# Designing an antibody Fv against a Salinivibrio GST N-terminal domain-containing protein

Target sequence: MNSHIWRHLKIRPDDPEGNIMADLNGLSLYHKEHCPFCHKVRAVMTELKLDIPLVDMNANAEEWQRLQTEGGKGMVPCLRIDQGGETQWMYESDDIIEYLRDNFA

Starting Fv, numbered sequentially along each chain: VH: EVQLVQSGAEVKKPGSSVKVSCKASGGSSSIDVLSWVRQAPGQGLEWMGVIVTIIDTTNYAQKFQGRVTITADESTSTAYMELSSLRSEDTAVYYCARASDSSYAFGSWGQGTLVTVSS VL: NFMLTQPHSVSESPGKTVTISCTRSSGSIESDSLQWYQQRPGSAPTTVIYEGTFRPSGVPDRFSGSIDSSSNSASLTISGLKTEDEADYYCQSSDVIKNISVFGGGTKLTVL

The two are predicted to dock like this:
Amino acid sequence: MNSHIWRHLKIRPDDPEGNIMADLNGLSLYHKEHCPFCHKVRAVMTELKLDIPLVDMNANAEEWQRLQTEGGKGMVPCLRIDQGGETQWMYESDDIIEYLRDNFA
Amino acid sequence: EVQLVQSGAEVKKPGSSVKVSCKASGGSSSIDVLSWVRQAPGQGLEWMGVIVTIIDTTNYAQKFQGRVTITADESTSTAYMELSSLRSEDTAVYYCARASDSSYAFGSWGQGTLVTVSS
Amino acid sequence: NFMLTQPHSVSESPGKTVTISCTRSSGSIESDSLQWYQQRPGSAPTTVIYEGTFRPSGVPDRFSGSIDSSSNSASLTISGLKTEDEADYYCQSSDVIKNISVFGGGTKLTVL
């Protein structure tokens, strides 16, 4: 469940998140350009006009190793979510898409 | 946990065509990346081709090029495989198999459809 | 473009360990992810190893996978063999850029 994920204009009035417009801080998509499941997620990011940073596994061996060790699986796509000093690694394109639609649509 | 349910067994004459359906349900029920794999009696698994609906692309094993057509309808979550110019050696169980992630590992398999080609 | 070669059959006694090999003919075994499937008679295949070494939920930990880059091969190892492990086993890998999937020829495991 993503009930712990806050939407725009959350109840913290002094919150500097700025997550309403371009508050994509802490999000990055671990991906490969030619992977069709990664393309599926990137298409939703385009539809929702989200400028989430892309981390290309073919171009970044250190981050590929990080995905395997810290995320627990060497699989893409994976959405990395850094919030409150904690990192969540969200696998499965359909789950990532559901997260994006629930939080930014 | 996508489930794949295939159409029923068929008996065909040489020279005819067969079209097998594969309906995805549960989970997202999207086709996404789906292959057809056949198995003749007593033989191994033989990959026939794939449809990648996400990028509107198909590819077929060389052996079947020109005889196989794979299509999908995402609005009904159903994929199809049509094999033409049937011969007795096309007698096999035909499986659909859906890739679950970027590895193209086949995470879901249909129950199989027996196609018998006999005169 | 590449082929995956498996032994035609292997056999071993209950309680023992068996290893089934899968050798790739061209390109590196590490270039594309490698899967292992189990198929019992009359049934569709089921995944026992994906991405070379990982087990799906519900697969006993006596199933393990490994990759040996020096011999350009993968192995499925089944320890503590049970009679229920008697099945056909297939390795599989896909070139996701070319959208090609390749199965090995299959290995019949006999537990006797």
């Amino acid at each position: 469940m993503n009930s712990h994920i806050w939407r725009h204009l959350k109840i913290r009035p002094d919150d500097p998140e700025g997550n309403i417009m371009a508050d994509l801080n802490g999000l990055s998509l671990y991906h490969k350009e030619h992977c069709p499941f990664c393309h599926k997620v990137r298409a939703v990011m385009t539809e929702l006009k989200l400028d989430i940073p892309l981390v290309d596994m073919n171009a970044n061996a250190e981050e590929w190793q990080r995905l395997q060790t810290e995320g627990g699986k060497g699989m893409v796509p994976c959405l990395r979510i850094d919030q409150g000093g904690e990192t969540q690694w969200m696998y499965e394109s359909d789950d990532i898409i559901e997260y994006l639609r629930d939080n930014f649509a | 946990e996508v489930q794949l349910v295939q159409s029923g067994a068929e008996v065909k004459k040489p020279g005819s065509s067969v079209k097998v359906s594969c309906k995805a349900s549960g989970g997202s029920s999207s086709i996404d990346v789906l292959s057809w794999v056949r198995q003749a009696p007593g033989q191994g698994l033989e990959w026939m081709g794939v449809i990648v609906t996400i990028i509107d692309t198909t590819n077929y094993a060389q052996k079947f090029q020109g005889r196989v057509t794979i299509t999908a309808d995402e609005s009904t979550s159903t994929a199809y495989m049509e094999l033409s110019s049937l011969r007795s050696e096309d007698t096999a169980v035909y499986y659909c198999a859906r890739a679950s992630d970027s590895s193209y590992a086949f995470g879901s398999w249909g129950q199989g459809t027996l196609v018998t080609v006999s005169s | 473009n590449f082929m995956l070669t498996q032994p035609h059959s292997v056999s071993e006694s209950p309680g023992k360990t068996v290893t089934i090999s899968c050798t790739r003919s061209s390109g590196s075994i590490e270039s594309d992810s490698l899967q292992w499937y189990q198929q019992r008679p009359g049934s569709a295949p089921t995944t026992v190893i994906y991405e070379g070494t990982f087990r799906p939920s519900g697969v006993p930990d006596r199933f393990s996978g490994s990759i040996d880059s020096s011999s350009n091969s993968a192995s499925l190892t089944i320890s503590g063999l049970k009679t229920e492990d008697e099945a056909d086993y297939y390795c599989q890998s896909s070139d996701v850029i070319k959208n090609i999937s390749v199965f090995g020829g299959g290995t019949k495991l006999t537990v006797l």

Every structure and effect on binding described here comes from computation rather than experiment.

## Heavy CDR-H1 and CDR-H3

What does heavy D32W do to the starting design?

Prediction: It makes a poorer predicted binder. The CDR-H1 aspartate rests against target F37 and forms a salt bridge with target K40, although it also lies near the like charge of target D94. Tryptophan cannot keep that salt bridge, but the variant's pose is too uncertain to read its contacts.

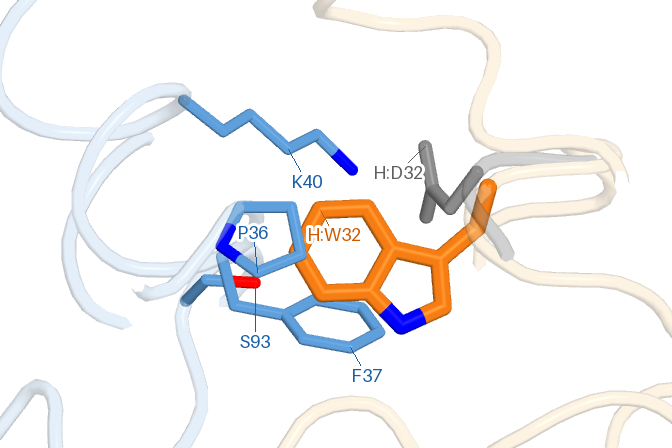
Heavy D32W is overlaid on the earlier pose, with the old side chain gray, the new one orange and target P36, F37, K40 and S93 blue. These views use one predicted model apiece and draw its polar contacts as dashes; the text counts only contacts that most of the models share.

How does the neighboring substitution heavy V33L fare?

Prediction: Predicted binding is about the same, so valine stays. Valine touches target P36 and F37, whereas the longer leucine meets only F37. Either hydrophobic side chain seems acceptable beside this nonpolar patch.

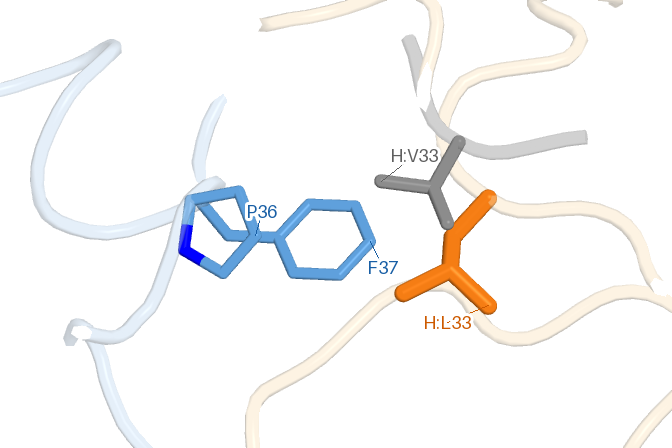
Heavy V33L is shown with target P36 and F37.

What about heavy S103G, in CDR-H3?

Prediction: It is predicted to stabilize the complex greatly and gives a new running best. Neither residue makes a lasting target contact, but the neighbors change. Heavy D101 gains contact with target E92 and a hydrogen bond to target S93, and heavy Y104 reaches target F37. Heavy S102 lets go of target V76, losing a hydrogen bond to its backbone. Glycine's flexibility may let the loop settle into a better fit.

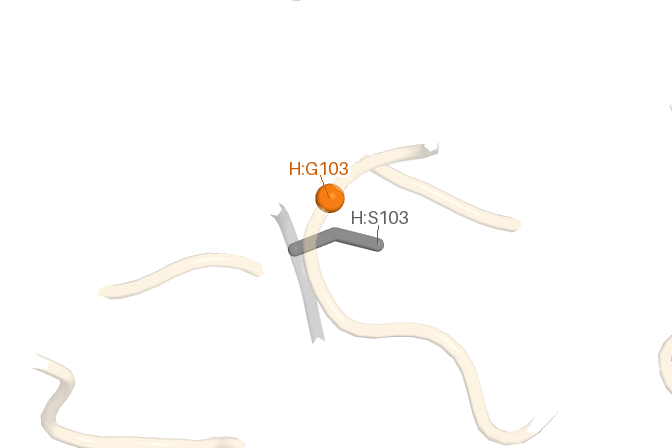
Heavy S103G is shown with no target residue close enough to draw.

What happens when heavy D32K reverses a charge?

Prediction: The variant is a far poorer predicted binder. Lysine still touches target F37 but trades the salt bridge to target K40 for bridges to target E92 and D94. The pose shifts: heavy S28 loses its hydrogen bond to target D94, and heavy V33 and V52 leave target P36. New hydrogen bonds from light Y50 and a regained contact from heavy S102 apparently cannot repay that displacement.

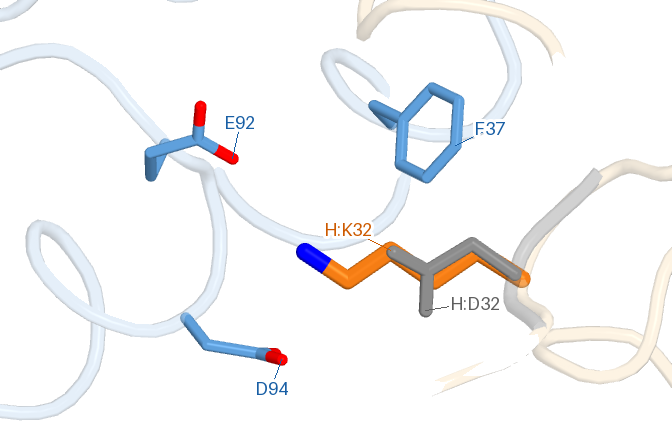
Heavy D32K is shown in the new pose with target F37, E92 and D94.

Does heavy S100M make a difference?

Prediction: Modelled stability is essentially unchanged, and serine stays. Both side chains only graze target F37, so methionine's extra length finds no new contact.

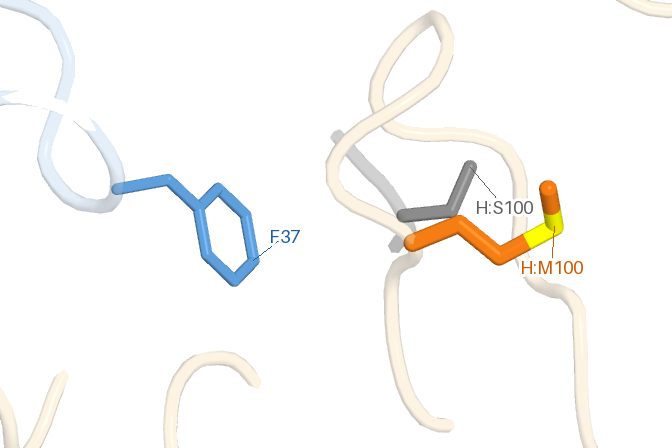
Heavy S100M is shown beside target F37.

What follows from heavy Y104P?

Prediction: It is predicted to destabilize the complex. Tyrosine lies against target P36 and F37, two rings well suited to an aromatic partner. Proline holds neither, and a new contact between heavy A99 and target F37 seems too little compensation.

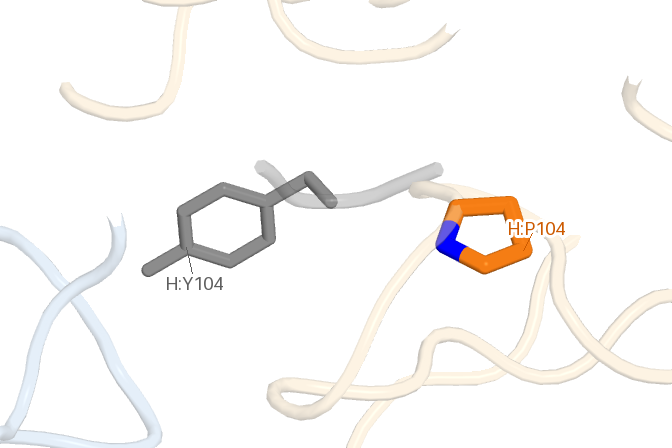
Heavy Y104P is shown in the new pose, with no target residue near enough to draw.

## Around target P36 and M75

How do heavy I54Y, heavy S102Y and light Y50V fare together?

Prediction: They yield a much poorer predicted binder. In CDR-H2, heavy I54 touches target P36, F37, H39 and K40; tyrosine keeps the last two and hydrogen-bonds to the P36 backbone. Heavy Y102 settles against target M75, which the light framework loses when its Y50 becomes valine. Heavy V52 also leaves target P36, and heavy Y104 leaves target F37. Lost nonpolar contact may explain the result, but no single substitution can be blamed.

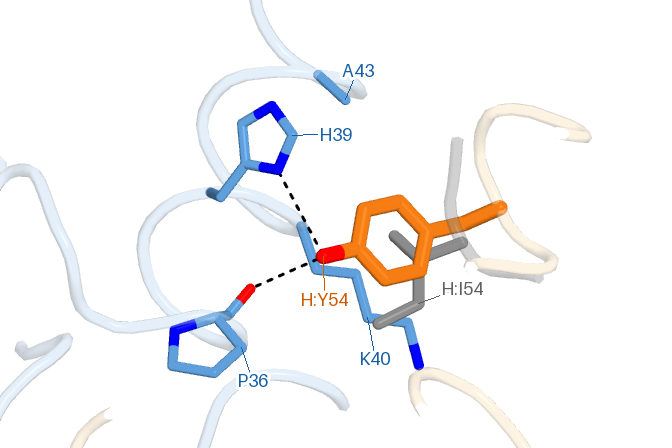
Heavy I54Y is shown in the new pose with target P36, H39, K40 and A43.

What does heavy S102P do on its own?

Prediction: This is a better predicted binder and becomes the running best. Serine only brushes target M75 and E92, while proline sits against both. Its ring offers nonpolar surface suited to methionine and may also steady CDR-H3.

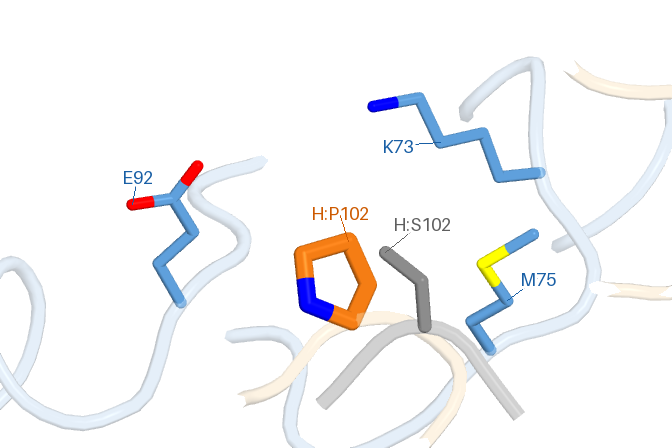
Heavy S102P is shown with target K73, M75 and E92.

What is the effect of heavy V52D, in CDR-H2?

Prediction: It is predicted to destabilize the complex severely. Valine rests on target P36, which aspartate hardly reaches. Heavy I54 also loses target H39, and heavy P102 loses target E92. A carboxylate probably pays to shed water here, with no charged partner in return.

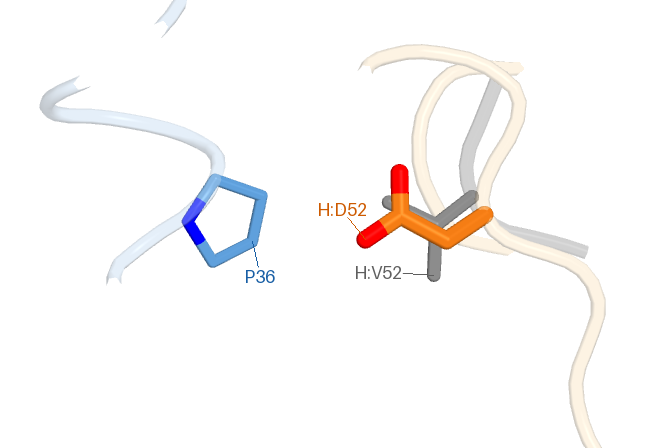
Heavy V52D is shown beside target P36.

Does light F54Y, in CDR-L2, change anything?

Prediction: Predicted binding holds roughly level, and the running best keeps phenylalanine. Both rings lie against target K73 and M75, and the added hydroxyl gains no partner.

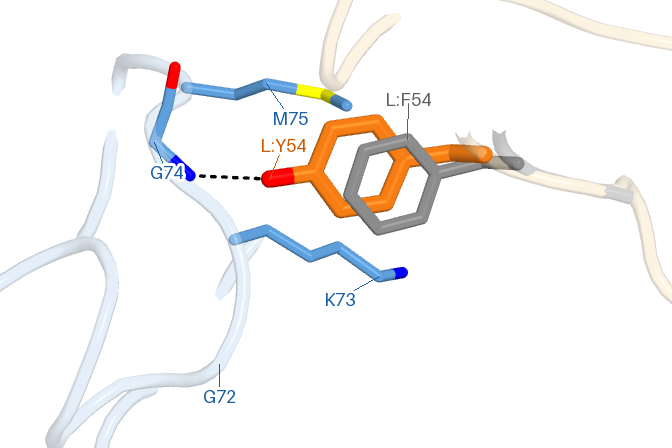
Light F54Y is shown with target G72, K73, G74 and M75.

## CDR-H3 and the surrounding loops

What comes of combining heavy S28E, heavy D101R and light I97M?

Prediction: The combination is predicted to destabilize the complex strongly. Heavy D101 fits against target F37, E92 and S93, with hydrogen bonds to the S93 backbone and side chain. Arginine exchanges all this for a salt bridge to target E92. Heavy E28 lacks serine's hydrogen bond to target D94, and light M97 lacks isoleucine's contact with target H34. Other binder residues lose touch with target P36, M75 and E92. Any of these losses could contribute, and the trial cannot separate them.

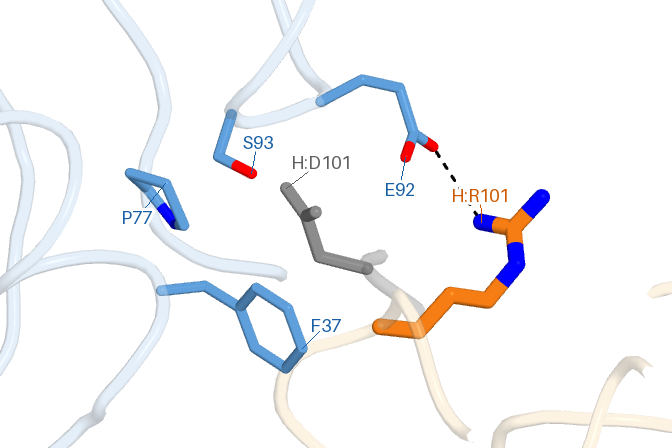
Heavy D101R is shown with target F37, P77, E92 and S93.

How does the loop respond to heavy G103V?

Prediction: The result is a far poorer predicted binder. Glycine only skims target M75, whereas valine contacts target P36 and F37. However, heavy P102 loses target E92, heavy Y104 loses target F37, and light F54 loses target K73. Since glycine outperforms both serine and valine, a side chain here probably hinders the placement of its neighbors.

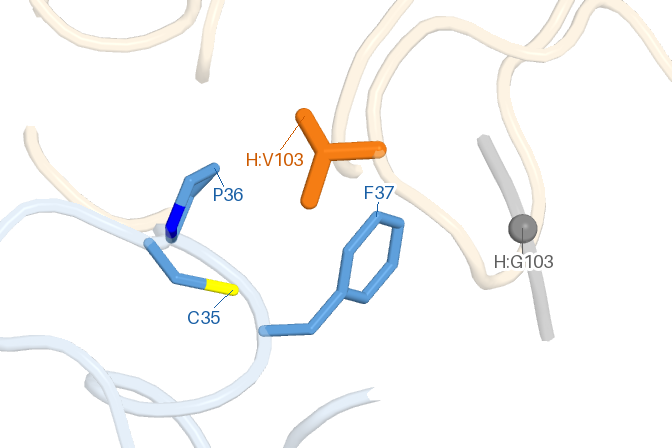
Heavy G103V is shown in the new pose with target C35, P36 and F37.

## CDR-H2 and the light-chain loops

What do heavy I55F, light E30G and light F54Y do together?

Prediction: They are predicted to stabilize the complex, and all three enter the running best. Heavy I55 touches only target H39, while the broader phenylalanine also covers target H34, C35 and P36. Next door, heavy I54 loses target F37. Light position 30, in CDR-L1, has no consistent target contact before or after, and light position 54 keeps target K73 and M75. The phenylalanine's reach is a plausible contributor, but this trial does not isolate it.

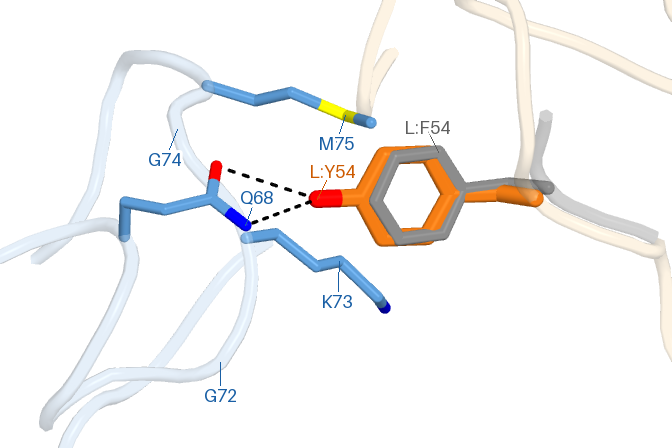
Light F54Y is shown with target Q68, G72, K73, G74 and M75.

What about light E51W, in CDR-L2?

Prediction: It makes a much poorer predicted binder. Both residues contact target M75, but heavy D101 now loses target F37, target E92 and its hydrogen bond to the target S93 backbone. The bulky indole may disturb how CDR-H3 sits.

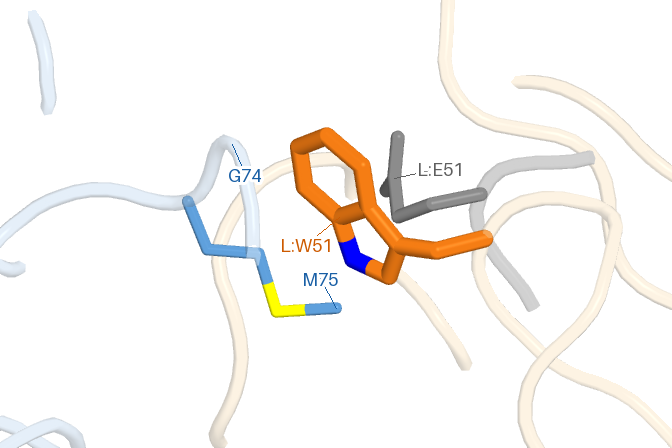
Light E51W is shown with target G74 and M75.

What happens when light Y54F restores the original ring?

Prediction: The reversal is predicted to destabilize the complex, so tyrosine stays. Either ring touches target K73 and M75. Elsewhere, light Y50 gains a hydrogen bond to target K73, while heavy R98 comes near target K40, a possible repulsion. Tyrosine therefore helps in this background despite being neutral earlier, a difference its own contacts do not explain.

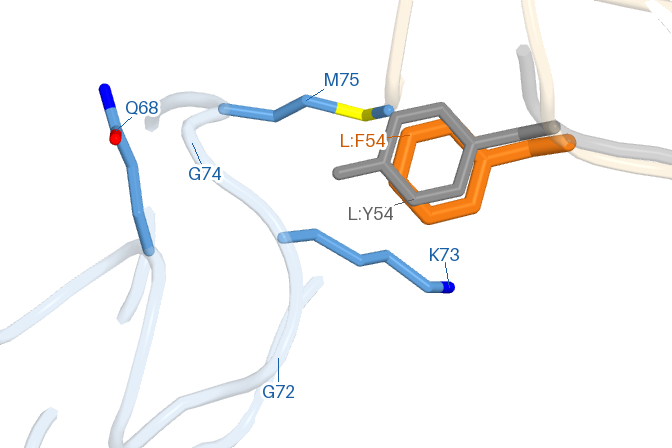
Light Y54F is shown with target Q68, G72, K73, G74 and M75.

## The whole interface

The best design overall carries heavy I55F, S102P and S103G with light E30G and F54Y. It is a far better predicted binder than the start, with a confidently modelled interface.

Its sequence: VH: EVQLVQSGAEVKKPGSSVKVSCKASGGSSSIDVLSWVRQAPGQGLEWMGVIVTIFDTTNYAQKFQGRVTITADESTSTAYMELSSLRSEDTAVYYCARASDPGYAFGSWGQGTLVTVSS VL: NFMLTQPHSVSESPGKTVTISCTRSSGSIGSDSLQWYQQRPGSAPTTVIYEGTYRPSGVPDRFSGSIDSSSNSASLTISGLKTEDEADYYCQSSDVIKNISVFGGGTKLTVL

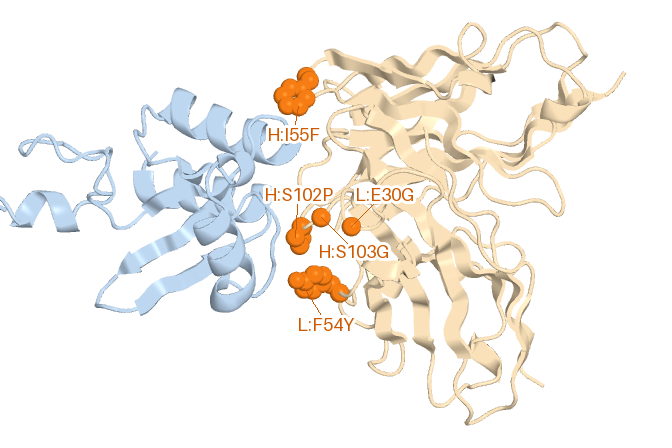
The final complex shows the target in pale blue, the binder in pale orange and the side chains that differ from the start as orange spheres.

Around target P36 and F37, the predictions favor hydrophobic and aromatic side chains, supplied by heavy V33, V52, I54, F55 and Y104. They also favor keeping short polar partners: heavy D32 for target K40, heavy D101 for target S93 and heavy S28 for target D94, though the last two are changed only in combination. In CDR-H3, they prefer proline at heavy 102, against target M75 and E92, followed by glycine. Light Y50, E51 and Y54 complete the cover of target M75.

They argue against aspartate at heavy 52, lysine or tryptophan at heavy 32, a side chain at heavy 103, proline at heavy 104 and tryptophan at light 51. A new contact appears worthwhile only when the rest of the interface stays largely in place.